The target is an antibiotic biosynthesis monooxygenase from Chloroflexota, possibly one domain of it: MEVVMYIFQVHHYIKPESVEAYKSATLENALKTRLEPGVLRFEFFQDTADPTHFSLFEVYADMAARDAHLETEHFLKWKDVYLATQARKGEGHEFIAIYPEEGEWKKV

The starting design is a 71-residue minibinder: SASVEADLGLSPKERAAALAREAGFPPGYLSPSEKEVVERIHDSASPEERRRLRDDLVEQLRDEKESLLPR

Here is the predicted structure of the unmutated complex.
């Protein structure tokens, strides 16, 4: 099967004193990002056991949609905030869709 | 990077785009703060220092992939 969808899970580790600034900036970015036509998911979570640990789950219809996101004003504004607030380097992983299968994902 | 000499003839926007592409990102990937760093590198000291600082920035951008976009 040809895989065209881009699925990405990241973990961010934030300085304790910067958690509120990071959450505010990331929420603003997420609200604008969900309006981008090629973004199928952009979901933002905080770890219940560690309030300085966050995760984002991102699904793009294709690589062009991901690349367009990386050039948006809201992403670039957020990137400066994230890089200033991280306590250490984040972690990211790329996935393929097993269920639901690619092609069954609809923008929420 | 091998592109320091090519960068000397570029506009600020073109310099940022070249670094983004070298790191494996779309040409508009650099944030406002990162673009300022690119211009400080361009305006600074010796050709050797510019090469070193430019290579450091490309490596930093590549490291951002692990936090922002894996692969």
């Amino acid at each position: 099967m040809e895989v065209v969808m881009y699925i990405f899970q990241v973990h961010h580790y934030i300085k304790p004193e910067s958690v509120e600034a990071y959450k505010s900036a990331t929420l603003e970015n997420a609200l604008k990002t969900r309006l981008e036509p090629g973004v199928l998911r952009f979901e933002f979570f905080q770890d219940t056991a560690d309030p300085t640990h966050f995760s984002l789950f991102e699904v793009y219809a294709d690589m062009a949609a991901r690349d367009a996101h990386l050039e948006t004003e809201h992403f670039l504004k957020w990137k400066d905030v994230y890089l200033a607030t991280q306590a250490r380097k984040g972690e990211g992983h790329e996935f393929i869709a097993i269920y639901p299968e690619e092609g069954e994902w609809k923008k929420v | 990077s091998a592109s320091v000499e090519a960068d000397l003839g570029l506009s600020p926007k073109e310099r940022a785009a070249a670094l983004a592409r070298e790191a494996g990102f779309p040409p508009g990937y650099l944030s406002p703060s990162e673009k300022e760093v690119v211009e400080r590198i361009h305006d600074s000291a010796s050709p050797e220092e510019r090469r070193r600082l430019r290579d450091d920035l490309v490596e930093q951008l590549r490291d951002e992939k692990e936090s922002l976009l894996p692969r």

The site combines a largely helical stretch of the target, carrying hydrophobic L70, F75, W78 and Y82 among charged R66, E71, K79 and D80, with strand residues including F8, H12, G92 and E94. The binder meets it through residues 26–34 and its C-terminal end. All structures and binding changes here are computed, not measured.

## Trial 1: L68A

Does L68A give the target a stronger partner than the parent sequence, the best design so far?

Result: No, an equivalent one is predicted. In helix 4, leucine rests against target W78, K79 and Y82. Alanine instead touches target V10, G90 and E91 and makes a backbone hydrogen bond to H12, while binder L69 reaches target W78. This rearrangement may offset the smaller side chain.

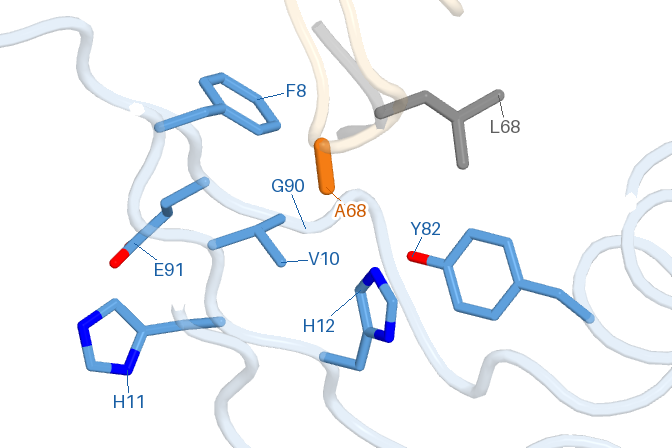
L68A, with the old side chain gray, the new one orange and target residues, including V10, H12 and Y82, blue. In every panel, a dashed line is a polar contact in that particular model; the discussion ignores those that don't recur across predictions.

## Trial 2: L69S

Does L69S make the binder–target association less stable?

Result: No, the modelled association becomes more stable, and the swap is kept. This loop leucine lies against target F8, R66 and L70. Serine still touches F8, and both it and binder P70 gain backbone hydrogen bonds to target R66. Binder R71 also reaches target M63, so a smaller residue may let the tail settle better.

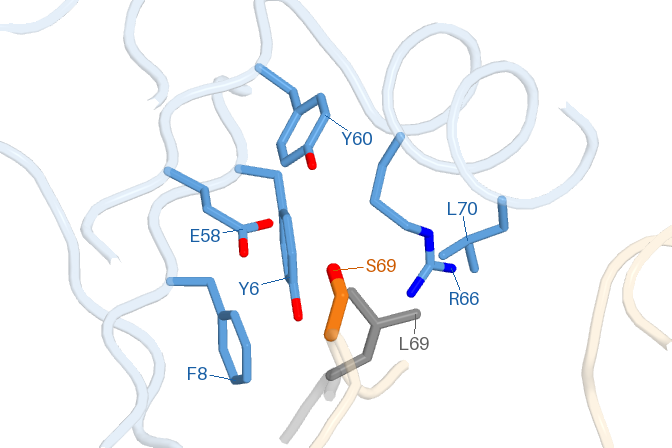
L69S near target F8, R66 and L70.

## Trial 3: S33T

How should S33T rank against the parent sequence in binding the target?

Result: Level with it, by prediction. Both residues hydrogen-bond from helix 3 to target D80 through backbone and hydroxyl, which probably makes them interchangeable. Contacts shift around the binder's C-terminal end without net benefit.

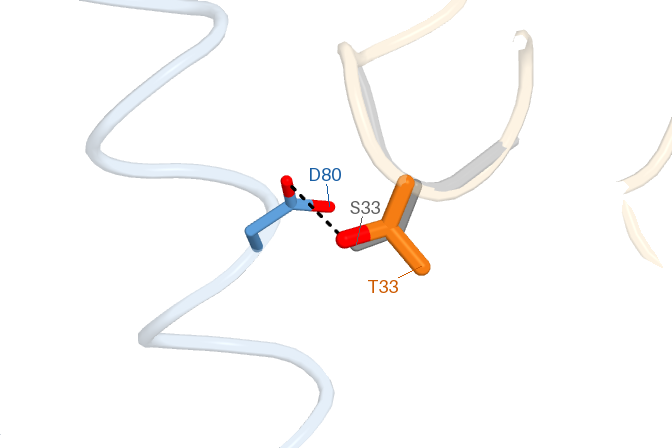
S33T beside target D80.

## Trial 4: G28N

Is the G28N variant a stronger binder than the parent sequence?

Result: No, it is predicted to be weaker. Asparagine keeps glycine's backbone hydrogen bond to target E71 and adds packing there, while the tail trades a few contacts. The cause is unclear, though this loop may prefer a backbone shape that glycine adopts more easily.

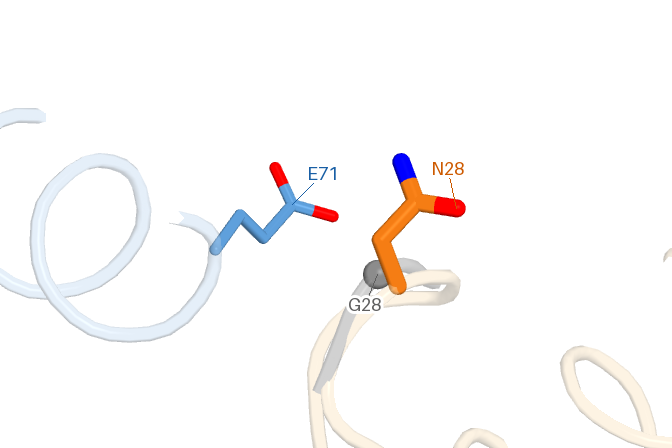
G28N beside target E71.

## Trial 5: E64M

Does E64M hurt or help binding?

Result: Neither, in the model. Glutamate in helix 4 forms a salt bridge with target K79 and touches L83; methionine keeps only the latter contact. Binder E66 also loses its salt bridge to target K89, but new packing by binder S67 and S69 may compensate.

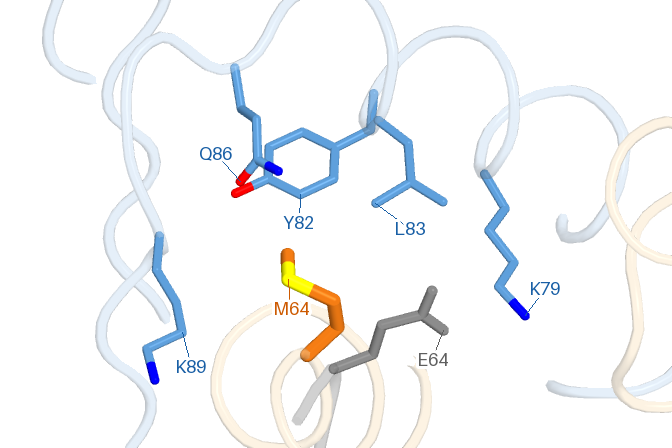
E64M near target K79, L83 and K89.

## Trial 6: E64Q

In the model, does E64Q tighten or loosen the complex?

Result: It tightens the modelled complex and joins L69S in the parent sequence. Glutamine gives up the salt bridge to target K79 and stays against L83, while binder R71 gains a backbone hydrogen bond to target E94 and other tail contacts disappear. Methionine also removes the charge, so neutrality alone cannot explain the gain. A polar, uncharged side chain may suit this spot.

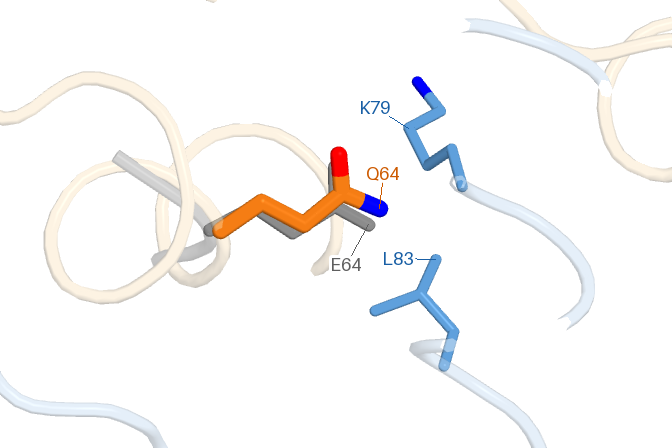
E64Q near target K79 and L83.

## Trial 7: S33T

With Q64 now in the binder, does S33T give the target a stronger partner?

Result: No, the computed binding is equivalent. Threonine reproduces serine's hydrogen bonds to target D80, and its extra methyl group finds no new contact.

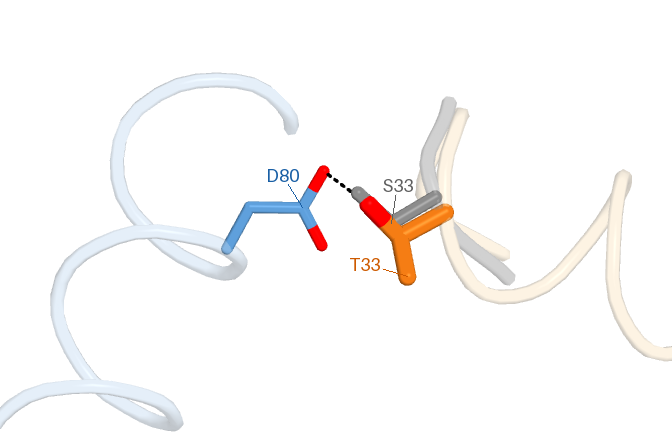
S33T with target D80.

## Trial 8: D63E

Does D63E make the association less stable?

Result: No, predicted stability is about the same. Aspartate in helix 4 only grazes target K89, and glutamate engages it no better despite its longer reach.

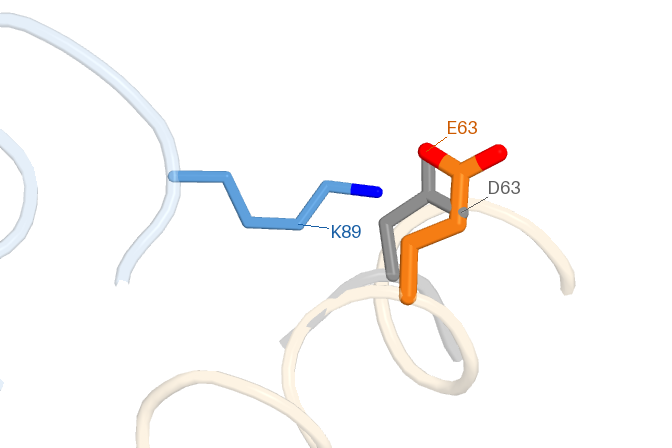
D63E near target K89.

## Trial 9: L68I

Where should L68I rank against the parent sequence?

Result: Above it in predicted binding, so the swap is carried forward. Isoleucine keeps leucine's contacts with target W78 and K79 but exchanges Y82 for F75, and binder S69 gains packing against target R66. Branching nearer the backbone may fit this aromatic patch better.

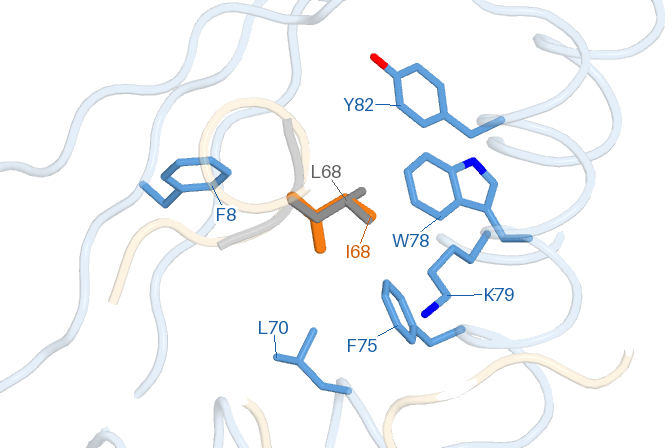
L68I among target F75, W78, K79 and Y82.

## Trial 10: K65R

Is the K65R variant a stronger binder than the parent sequence?

Result: No, it is expected to be equivalent. Lysine in helix 4 just brushes target F8, and arginine makes no lasting contact, so the position seems to contribute little.

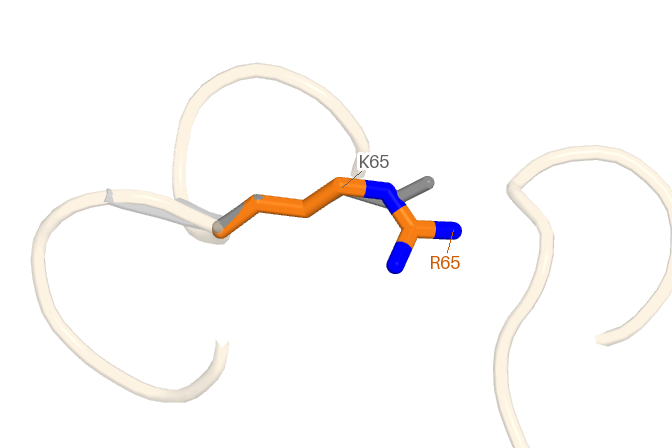
K65R, with no target residue close enough to draw.

## Trial 11: Y29E

Does Y29E hurt or help binding?

Result: It hurts predicted binding greatly. The loop tyrosine nestles against target L70, F75 and K79, with a backbone hydrogen bond to K79. Glutamate loses all of this and touches only target L76, while binder P26 and G28 let go of target E71. A charged group is probably a poor replacement for a ring on this largely hydrophobic surface.

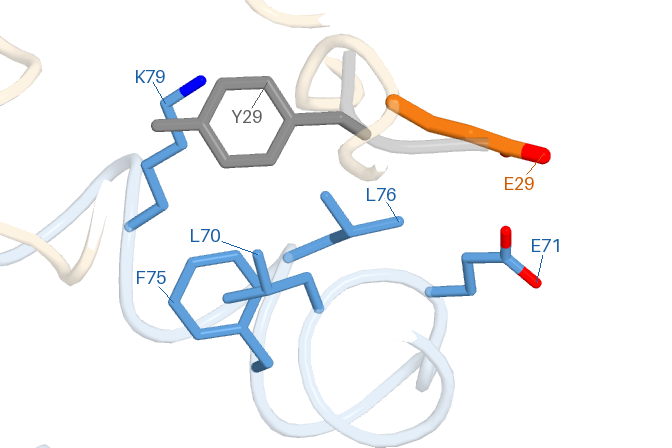
Y29E near target L70, F75, L76 and K79.

## Trial 12: Y29M

Does Y29M tighten or loosen the complex?

Result: It loosens the modelled complex greatly. Methionine retains contact with target L70 and F75 and the backbone bond to K79, but no longer packs against that lysine. The tail also loses contacts with target R66 and E94. Hydrophobicity alone appears insufficient; tyrosine's broad, rigid ring may be what matters.

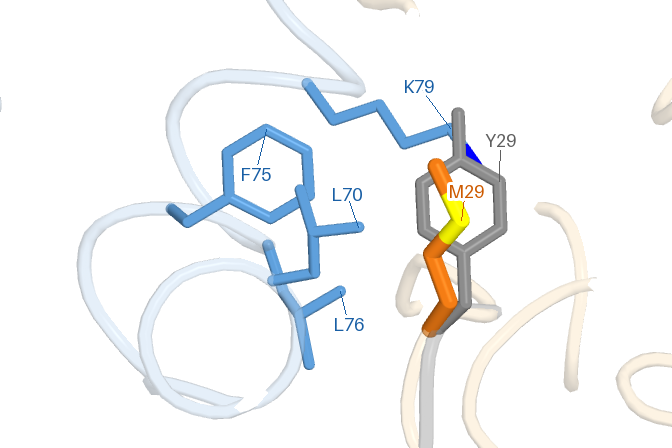
Y29M near target L70, F75 and K79.

## Trial 13: S33T

With I68 also in the binder, does S33T make a stronger partner?

Result: No, again an equivalent one is predicted. The hydrogen bonds to target D80 persist with either hydroxyl-bearing residue, and serine stays.

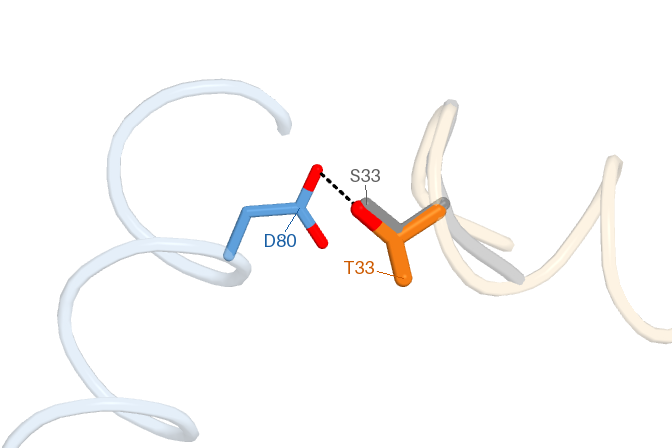
S33T next to target D80.

## Trial 14: E5A

Does E5A destabilize the association?

Result: No, computed stability is about the same. Neither residue at this helix 1 position holds a contact with the target, so removing the charge likely matters little to the interface.

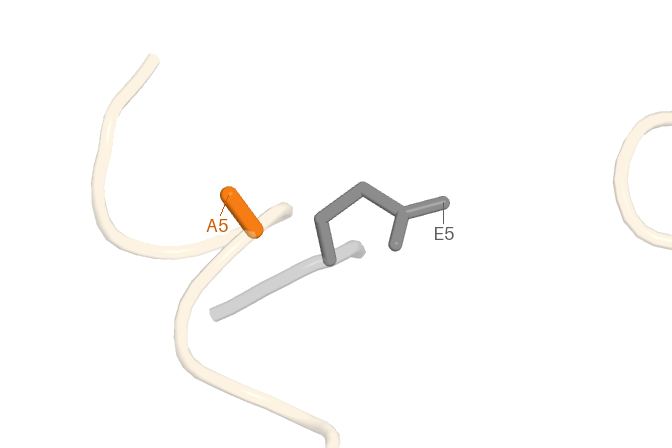
E5A, with no target residue in range.

## Trial 15: S11T

How should S11T rank against the parent sequence?

Result: Level with it in the model. The swap adds a methyl group to a loop residue that has no consistent contact with the target before or after.

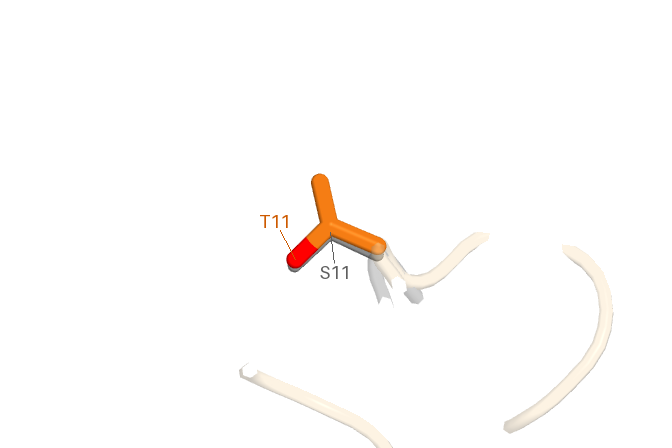
S11T, with no target residue nearby.

## Trial 16: I68G

Is the I68G variant a stronger binder than the parent sequence?

Result: No, it is predicted to be far weaker. Packing against target F75, W78 and K79 vanishes, and the binder shifts position. Binder Q64 leaves target L83, and binder E66 and S67 lose backbone hydrogen bonds to target G92 and H12. Unlike alanine in the starting design, glycine finds no substitute contacts, and its flexibility may unsettle the end of helix 4.

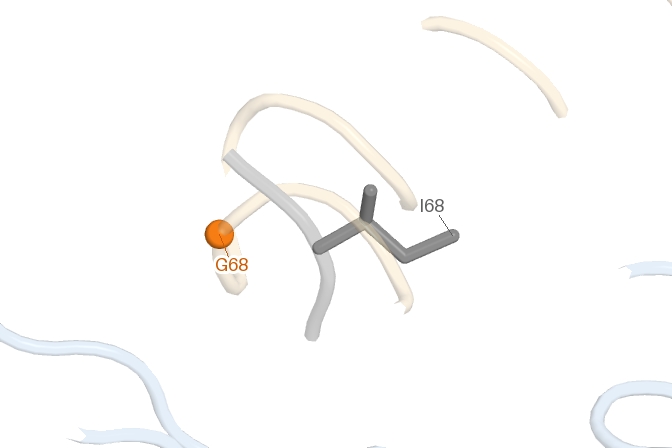
I68G, with the old binder laid onto the new pose and no target residue close enough to draw.

## Trial 17: A45P

Does A45P hurt or help binding?

Result: Neither, by prediction. Alanine and proline both lack steady contact with the target, and this loop apparently tolerates proline's stiffer backbone.

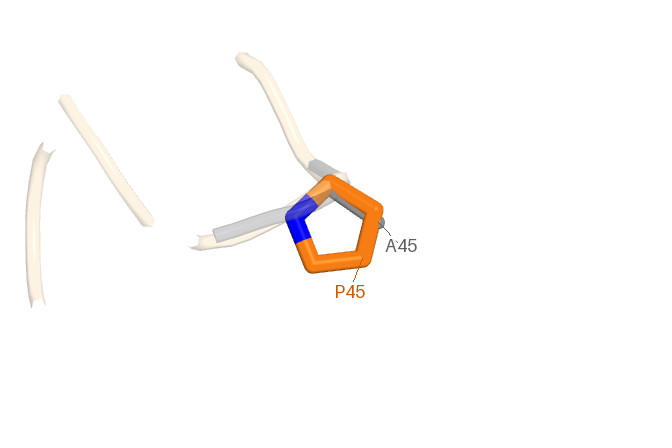
A45P, with no target residue in range.

## Trial 18: P70F

Does P70F tighten or loosen the complex?

Result: Neither; modelled binding is essentially unchanged. In the tail, phenylalanine keeps proline's contacts with target F8 and E94, adding G92 and a backbone hydrogen bond to Y6. Binder R71, however, loses backbone bonds to target R66 and E94, which may cancel the gain.

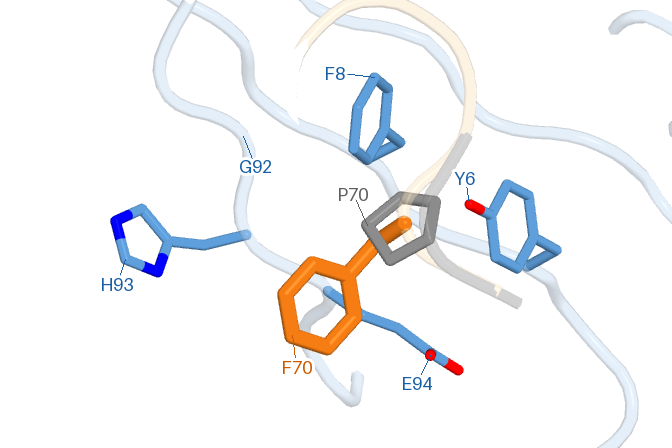
P70F near target Y6, F8, G92 and E94.

## The final design

The best design carries E64Q, L68I and L69S and is predicted to bind far better than the start: SASVEADLGLSPKERAAALAREAGFPPGYLSPSEKEVVERIHDSASPEERRRLRDDLVEQLRDQKESISPR

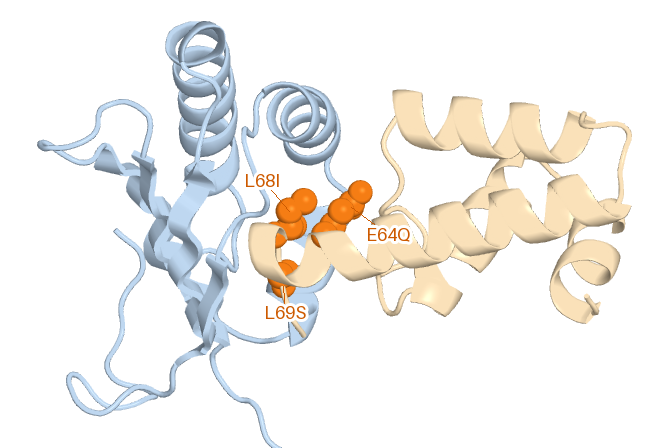
The final complex, with the target pale blue, the binder pale orange and the changed side chains as orange spheres.

## What this target wants

The predictions favor two hydrophobic anchors on the binder: tyrosine at 29, against target L70, F75 and K79, and isoleucine at 68, against target F75, W78 and K79. Nearby, they favor uncharged polar residues, with glutamine at binder position 64 and a small serine at 69.

Polar contacts surround these anchors. Binder S31 and S33 hydrogen-bond to target D80, with threonine serving equally at 33. Binder E34 and E66 pair with target K79 and K89, binder E66 and S67 make backbone bonds to target G92 and H12, and binder R71 pairs with target E94. Of these binder positions, only 33 is tested directly.

The predictions argue strongly against glutamate or methionine at binder position 29 and glycine at 68, and also against asparagine in place of G28. The swaps at positions with little or no target contact bring no predicted gain, and extra contacts, as with P70F, need not bring one either.